Editing a nanobody against the molybdopterin synthase sulfur carrier subunit

The starting design was a 124-residue nanobody that sat against the sulfur carrier subunit of molybdopterin synthase, with CDR2 lying across the target's strands and CDR3 beside its C-terminal tail. All structures and binding outcomes here were computed, not measured.

Target sequence: MKIELKFFASVREALGVASETVTVPDGVATVGDVRAWLRARGGAWADTLAEGRALRMACNHTMTDAGTRITEGCEVAFFPPVTGG

Starting nanobody: QVQLVESGGGLVQTGDSLRLSCAASGRTFSISFMGWFRQAPGKERELVAAIIVAEDYPYYADFAKGRFTISRDNAKNMLYLRMSSLKPEDTAVYYCAASSSSDGWDEPGEDSYWGQGTQVTVSS

Structure prediction before any mutation:
Amino acid sequence: MKIELKFFASVREALGVASETVTVPDGVATVGDVRAWLRARGGAWADTLAEGRALRMACNHTMTDAGTRITEGCEVAFFPPVTGG
Amino acid sequence: QVQLVESGGGLVQTGDSLRLSCAASGRTFSISFMGWFRQAPGKERELVAAIIVAEDYPYYADFAKGRFTISRDNAKNMLYLRMSSLKPEDTAVYYCAASSSSDGWDEPGEDSYWGQGTQVTVSS
Repeated sequence: MKIELKFFASVREALGVASETVTVPDGVATVGDVRAWLRARGGAWADTLAEGRALRMACNHTMTDAGTRITEGCEVAFFPPVTGG
Repeated sequence: QVQLVESGGGLVQTGDSLRLSCAASGRTFSISFMGWFRQAPGKERELVAAIIVAEDYPYYADFAKGRFTISRDNAKNMLYLRMSSLKPEDTAVYYCAASSSSDGWDEPGEDSYWGQGTQVTVSS
């Protein structure tokens, strides 16, 4: 399954990558699985995408959570939280 | 150093459309995020939609997907929210918000700016 990755704001700065097209392995089915799979790259990826780090995720421009399933060609974005309170 | 003024609210019927406007003034060149929040009586303020300014990337709360569109006119320092297929549960005060923090609104304080709000009331 091919998906588009986007990284914004301080996440983009920490990783040095704005976007990437990837083919995810057969076990990667949700947005949370994508985050964990990218974290396994190590280095800045492990630190920036760490499970305890507060990040927002969007799938096709809609805020989402780790349980949301990915689909062929979808866009998954990671960026800092924007909560008002 | 940034002032935000909302307009365009009002009383409308279920199924109507409405466009909210937000005029930004002051030191707007430092704004990293702009967005719309809403608060209904007795409820917590919630994000409706926002734009990451440097990337021109809009994103939406789940309830807004497919019905609301956020946009920005950089030349006029305007932020818009076009709302369609309005429902009574959309009744709230709508706030324009901006942040000069590269981490958005996660660290509230002097880096966050809020308008006074504009009332939207959707009757059944």

Numbering is sequential along each chain, with no antibody scheme. In CDR2, Ile52, Glu55, Tyr57 and Tyr59 covered a largely nonpolar target patch including Phe8, Met63 and Phe79, while the binder's Tyr60 paired its backbone with target His61 and Met63. Phe33 in CDR1 touched target Ala9 and Val82. In CDR3, Asp103 hydrogen-bonded to target Ser10, and Trp105 and Asp106 met the tail at Val82 and Pro81. Each mutant was built on the best design up to that point, called the reference, and compared with it.

With I52V/E55K/S102T, the predicted interaction with the target suffered. Binder Ile52 had rested on target Phe8 and Phe79, and Glu55 on the same Phe8, while binder Ser102 only grazed the surface. Shortening the isoleucine or reversing the charge may have disturbed the fit, but the mutant could not be placed reliably.

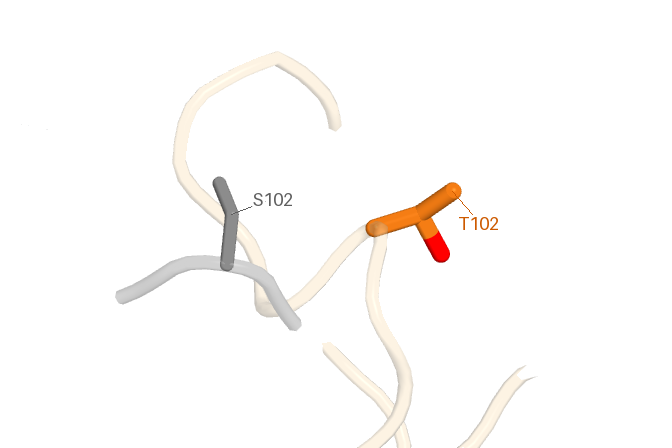
S102T overlaid on the reference pose, with the old side chain gray and the new one orange; target residues, blue in these close-ups, are too distant to appear. Only one of the repeated predictions is pictured each time, with dashes for its possible hydrogen bonds; the description keeps to bonds found in a majority of the models.

The computed binding call for I52W/Y57F/Y59H was a loss. Phenylalanine lacks the hydroxyl that let binder Tyr57 hydrogen-bond to target Glu75, tryptophan needs much more room than Ile52, and histidine is smaller and more polar than Tyr59. No dependable pose emerged to tell these possible costs apart.

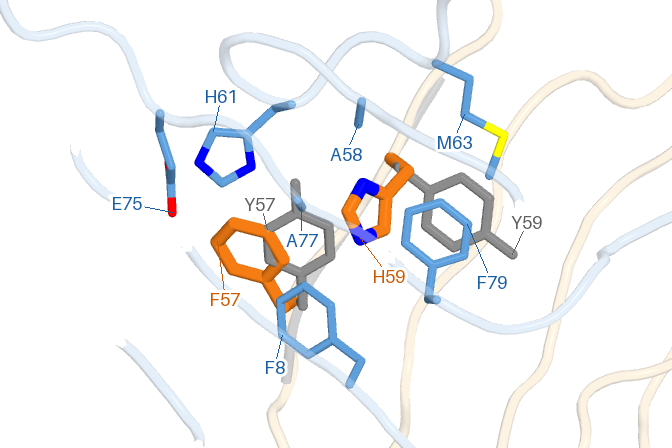
Y59H and Y57F near target Phe8, His61, Met63, Glu75 and Phe79.

Y59D alone was expected to lower affinity. The binder's tyrosine had lain against target Met63, Phe79 and Val82. The new pose was uncertain, but a carboxylate among these greasy side chains would probably give up water without finding a polar partner.

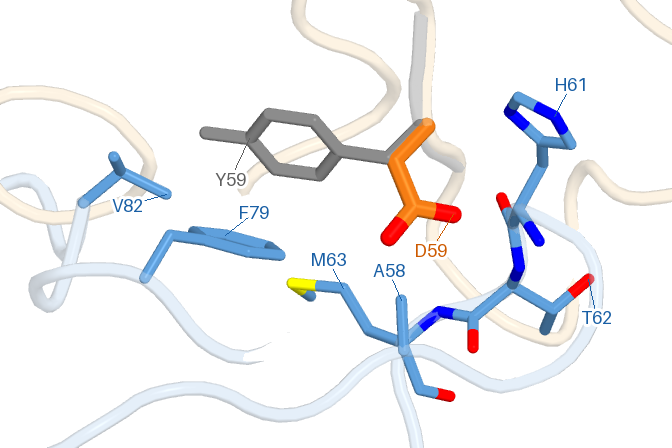
Y59D overlaid on the reference pose, beside target Met63, Phe79 and Val82.

For Y57R, modelled binding was weakened relative to the reference. Arginine might seem a natural partner for target Glu75, but the tyrosine also set its ring against target Phe8 and His61. That packing may have mattered more than charge, although there was no trustworthy complex to inspect.

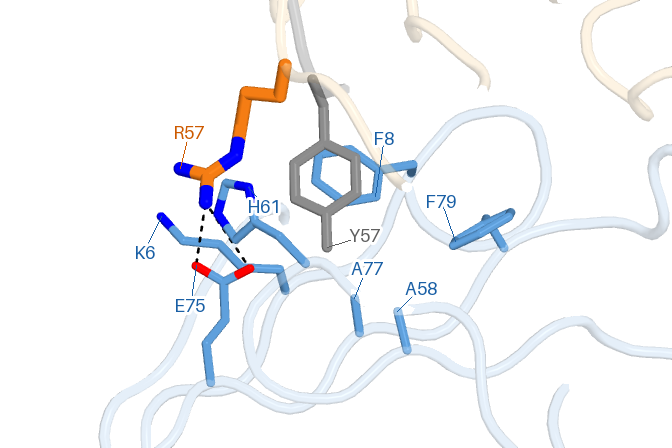
Y57R among target Lys6, Phe8, His61 and Glu75.

For Y57I/Y59Q/D103Y, we'd expect weaker binding than the reference's. These edits took both tyrosine rings off the target's nonpolar patch and put a bulky ring where binder Asp103 had bonded to target Ser10. The mutant found no convincing position, and any of the three could have contributed.

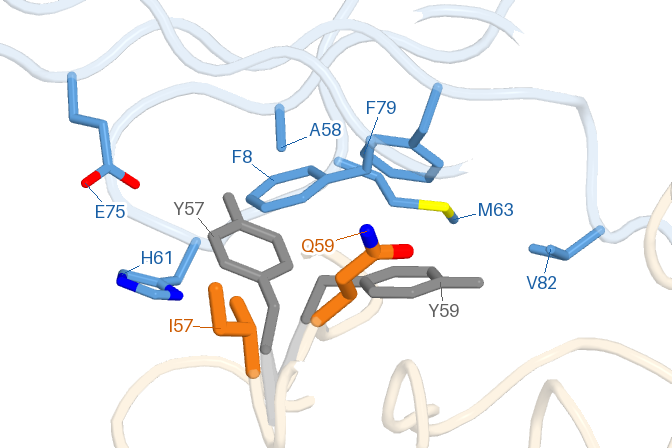
Y57I and Y59Q overlaid on the reference pose, with target Phe8, His61, Met63 and Phe79.

With Y57W/Y59S, the predicted interaction benefited greatly. Binder Trp57 kept the contacts with target Phe8 and His61 and the hydrogen bond to Glu75, and its larger ring also reached target Ala77 and Phe79. Binder Ser59 retained only target Met63. Elsewhere, binder Phe33 picked up target Pro80, and Ser102 gained a backbone hydrogen bond to target Ser10. An indole offers both a broad face and a hydrogen-bond donor, and the small serine may have made room for it, though the edits were not tested separately. This mutant became the reference.

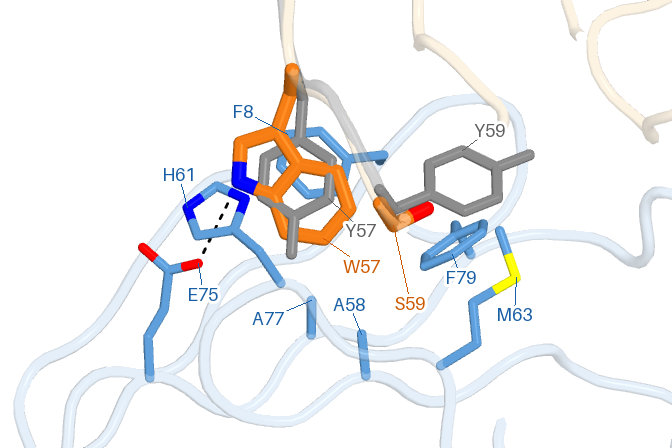
Y57W and Y59S with target Phe8, His61, Met63, Glu75, Ala77 and Phe79.

The computed call for W105L was a loss. Binder Trp105 had leaned on target Val82 and shared a backbone hydrogen bond with target Pro81. The leucine did neither and merely brushed target Arg53, suggesting that this part of CDR3 had slipped off the tail.

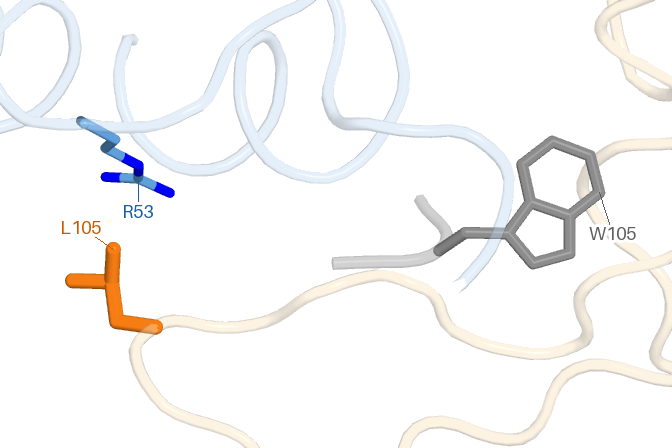
W105L near target Arg53, with the old binder overlaid on the new pose.

E55D/D106Q/E107D was expected to raise affinity. Binder Asp55 kept the packing on target Phe8 and the salt bridge to target Arg12 that glutamate made in the reference. Binder Gln106 gave up a contact with target Pro81, and position 107 had no lasting contact before or after. The contacts do not explain the gain. All three edits were carried forward in the new reference.

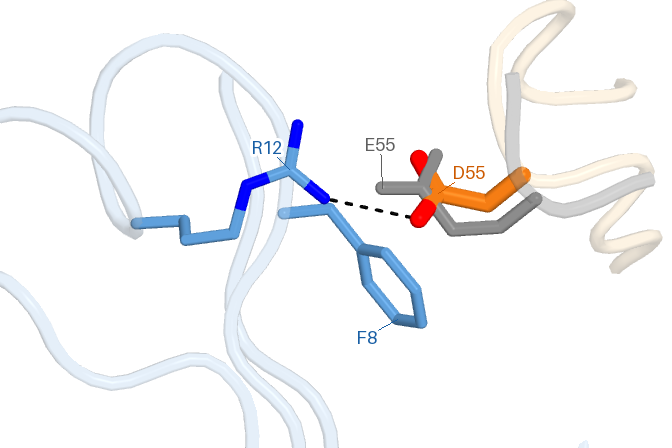
E55D beside target Phe8 and Arg12.

For A50R/D103W/Q106F, modelled binding was sharply weakened. Binder Ala50 had sat just within reach of target Met63 and Val82, a nonpolar spot that probably suits a long, charged arginine poorly. D103W also removed the carboxylate that bonded to target Ser10, while binder Gln106 had no stable contact to lose. Without a reliable pose, the cause stayed unresolved.

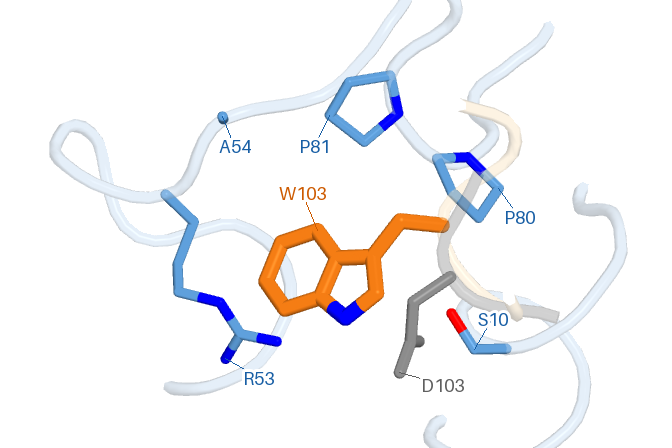
D103W overlaid on the reference pose, near target Ser10, Arg53, Pro80 and Pro81.

For I52Y/D55Y, we'd expect far weaker binding than the reference's. The edits removed the charge that paired with target Arg12 and introduced two large rings where smaller side chains had already met target Phe8. Crowding and the missing salt bridge are both plausible causes, but the complex could not be modelled with confidence.

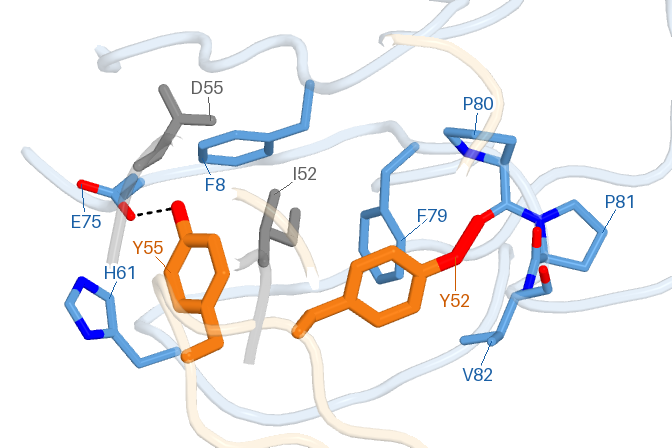
I52Y and D55Y with target Phe8, His61, Glu75 and Phe79.

With W57Y/W105F, the predicted interaction suffered badly. Binder Phe105 preserved the tryptophan's contacts with target Pro81, Val82 and Thr83. Binder Tyr57 touched target Phe8, His61 and Ala77 and bonded to Glu75, but no longer reached target Phe79. With serine now at binder position 59, that ring may have been left poorly covered, though the visible change was modest for so large a drop.

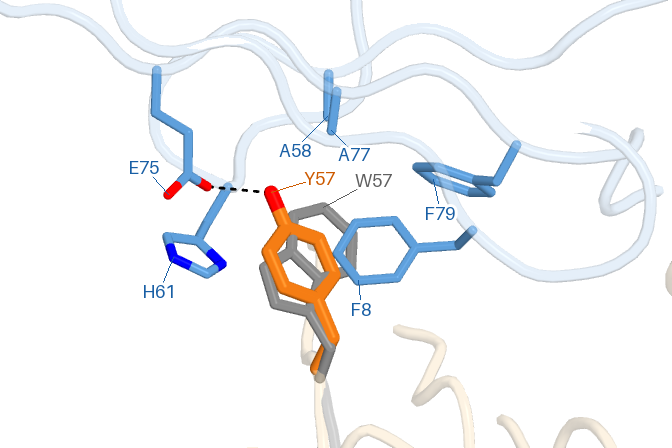
W57Y among target Phe8, His61, Glu75, Ala77 and Phe79.

The computed call for G104W was a large loss. The binder's glycine had only skimmed target Pro80 and Pro81, whereas tryptophan pressed against target Ser10, Val11, Thr48, Arg53, Leu55 and Pro80. Meanwhile, binder Trp105 lost its backbone bond to target Pro81, and framework residues Phe37 and Leu47 let go of target Gly84 and Val82. The added bulk seems to have won new contacts at the cost of the hold on the tail.

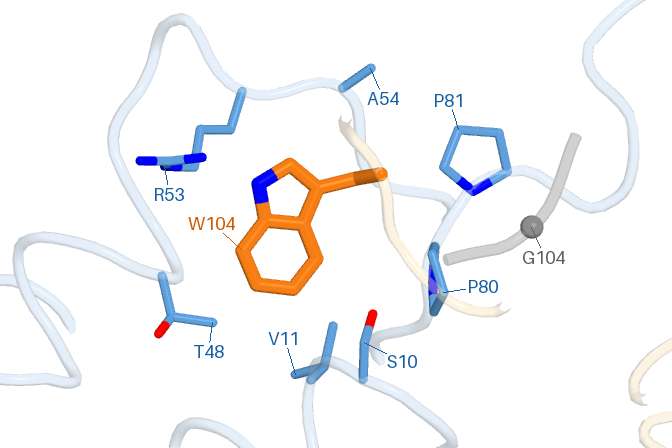
G104W with target Ser10, Val11, Thr48, Arg53 and Pro80, the old binder overlaid on the new pose.

W105Q/Q106V was expected to lower affinity substantially. Binder Gln105 lost the contacts with target Pro81, Val82 and Thr83 and only grazed target Arg53, while position 106 stayed out of regular contact. Binder Ser102 and Asp103 also lost their hydrogen bonds to target Ser10, so the disturbance apparently spread along CDR3.

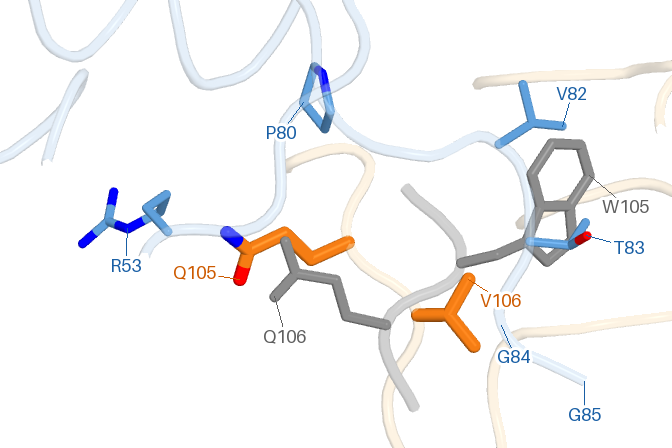
W105Q and Q106V with target Arg53, Val82 and Thr83, the old binder overlaid on the new pose.

For W57L, modelled binding was much weakened relative to the reference. The binder's indole had spanned target Phe8, His61, Ala77 and Phe79. Leucine is hydrophobic too, but it is smaller, is not flat and has no side-chain donor. No clear pose was found, but this single edit suggests that greasiness alone was not enough here.

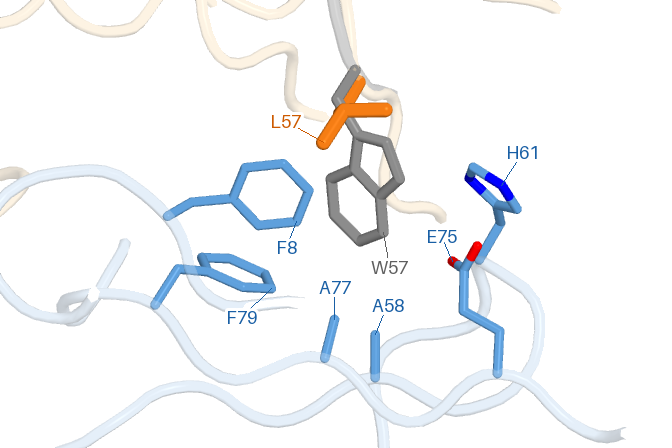
W57L overlaid on the reference pose, with target Phe8, His61, Ala77 and Phe79.

For D103N, we'd expect binding about on par with the reference's. Asparagine kept the hydrogen bond to target Ser10, and binder Trp105 gained a backbone-to-backbone bond with target Thr83. The negative charge at 103 therefore appeared dispensable when a similarly shaped polar group took its place. The edit was not carried forward.

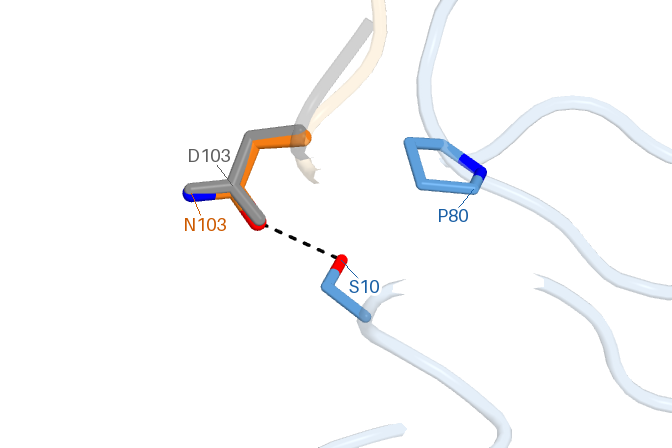
D103N beside target Ser10 and Pro80.

When W105L was tried again, now on the reference carrying E55D/D106Q/E107D, the predicted interaction benefited. This time binder Leu105 stayed against target Val82 and paired its backbone with those of both Pro81 and Thr83 in the tail. Leucine is a good nonpolar match for valine, and backbone pairing needs no aromatic ring. Since the same edit had been unfavorable earlier, the intervening changes, perhaps those next door at 106 and 107, seem to have altered how the loop settled. This mutant became the reference.

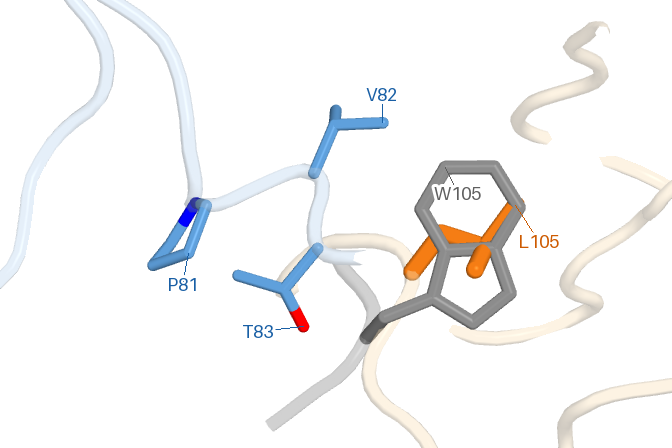
W105L with target Pro81, Val82 and Thr83.

The computed call for F33Y/S102P/L105V was a heavy loss. Binder Tyr33 kept its contacts with target Ala9, Pro80 and Val82, but Pro102, which has neither a backbone NH nor a hydroxyl, lost the bonds to target Ser10, as did binder Asp103. Binder Val105 no longer paired with the tail, and Phe37 and Leu47 lost contacts there, although binder Ala50 gained one with target Val82. Proline and branched valine both restrict the backbone, so either could have reshaped CDR3.

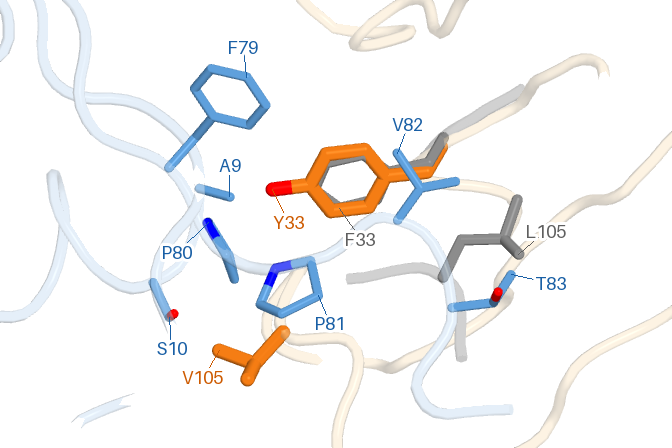
F33Y and L105V with target Ala9, Ser10, Pro80, Pro81 and Val82.

F33D/D103N was expected to lower affinity steeply. Binder Phe33 had nestled against target Ala9, Pro80 and Val82, none of which offers a side-chain partner for a charge. The mutant's placement was uncertain, but D103N alone had been neutral on the previous reference, which points to F33D as the likelier cause.

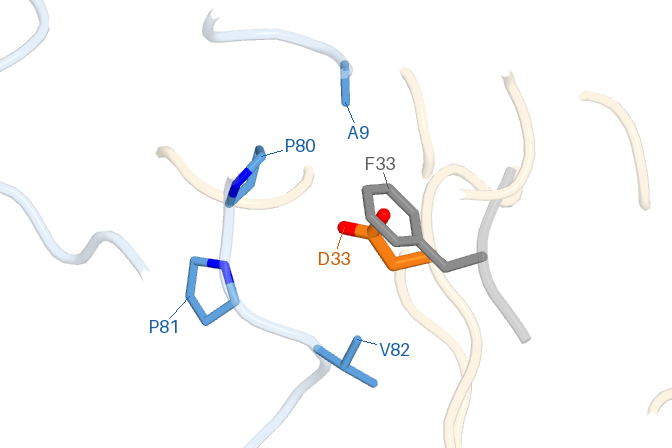
F33D near target Ala9, Pro80, Pro81 and Val82.

For D55Y/S102T, modelled binding was greatly weakened. Binder Tyr55 touched target Phe8 and Arg12 but could not form the salt bridge. Binder Thr102 lost serine's hydrogen bonds to target Ser10, perhaps because its extra methyl group hindered a close approach. Both polar anchors went together, so their shares of the loss are unknown.

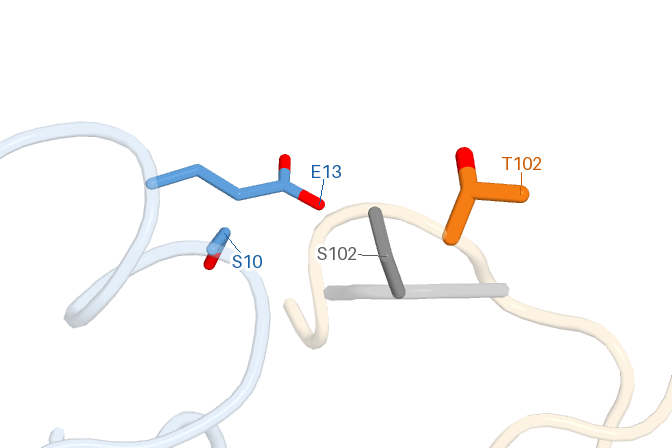
S102T beside target Ser10 and Glu13.

The best design overall carried E55D/Y57W/Y59S/W105L/D106Q/E107D. It was predicted to bind far better than the start, and its interface was modelled with confidence.

Final nanobody: QVQLVESGGGLVQTGDSLRLSCAASGRTFSISFMGWFRQAPGKERELVAAIIVADDWPSYADFAKGRFTISRDNAKNMLYLRMSSLKPEDTAVYYCAASSSSDGLQDPGEDSYWGQGTQVTVSS

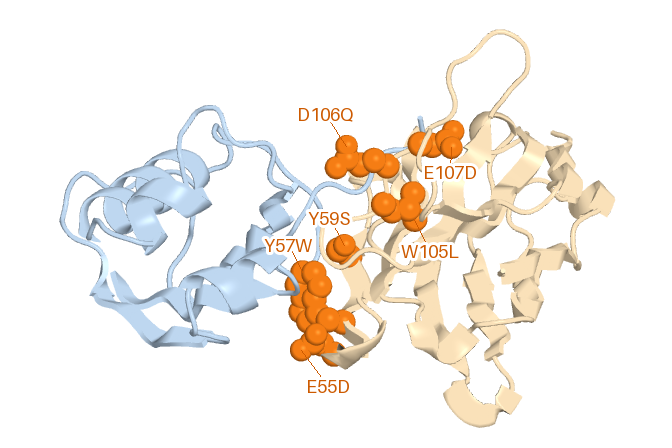
The whole final complex, with the target pale blue, the binder pale orange and the side chains that differ from the start as orange spheres.

On this target's strands, the predictions favored a broad aromatic side chain at binder position 57. Tryptophan, paired with a small serine at 59, covered target Phe8, His61, Ala77 and Phe79 and bonded to Glu75. Around it, the best design kept isoleucine at 52, an acid at 55 facing target Arg12, and phenylalanine at 33 against target Ala9, Pro80 and Val82. The backbone of binder Pro58 and Tyr60 held the target loop containing His61 and Met63.

In CDR3, the predictions favored a loop that could hydrogen-bond to both target Ser10 and the tail: serine at 102, aspartate or asparagine at 103, glycine at 104, and a nonpolar residue at 105 against target Val82. Leucine was preferred there only after E55D/D106Q/E107D. Framework residues Phe37, Leu47 and Trp114 completed the hold on the tail. The modelled losses argue against charges at binder positions 33, 57 and 59, a smaller side chain at 57, and bulk at 104. Less directly, since those edits came in groups, they also argue against large residues at 50, 52 and 103 and against threonine or proline at 102.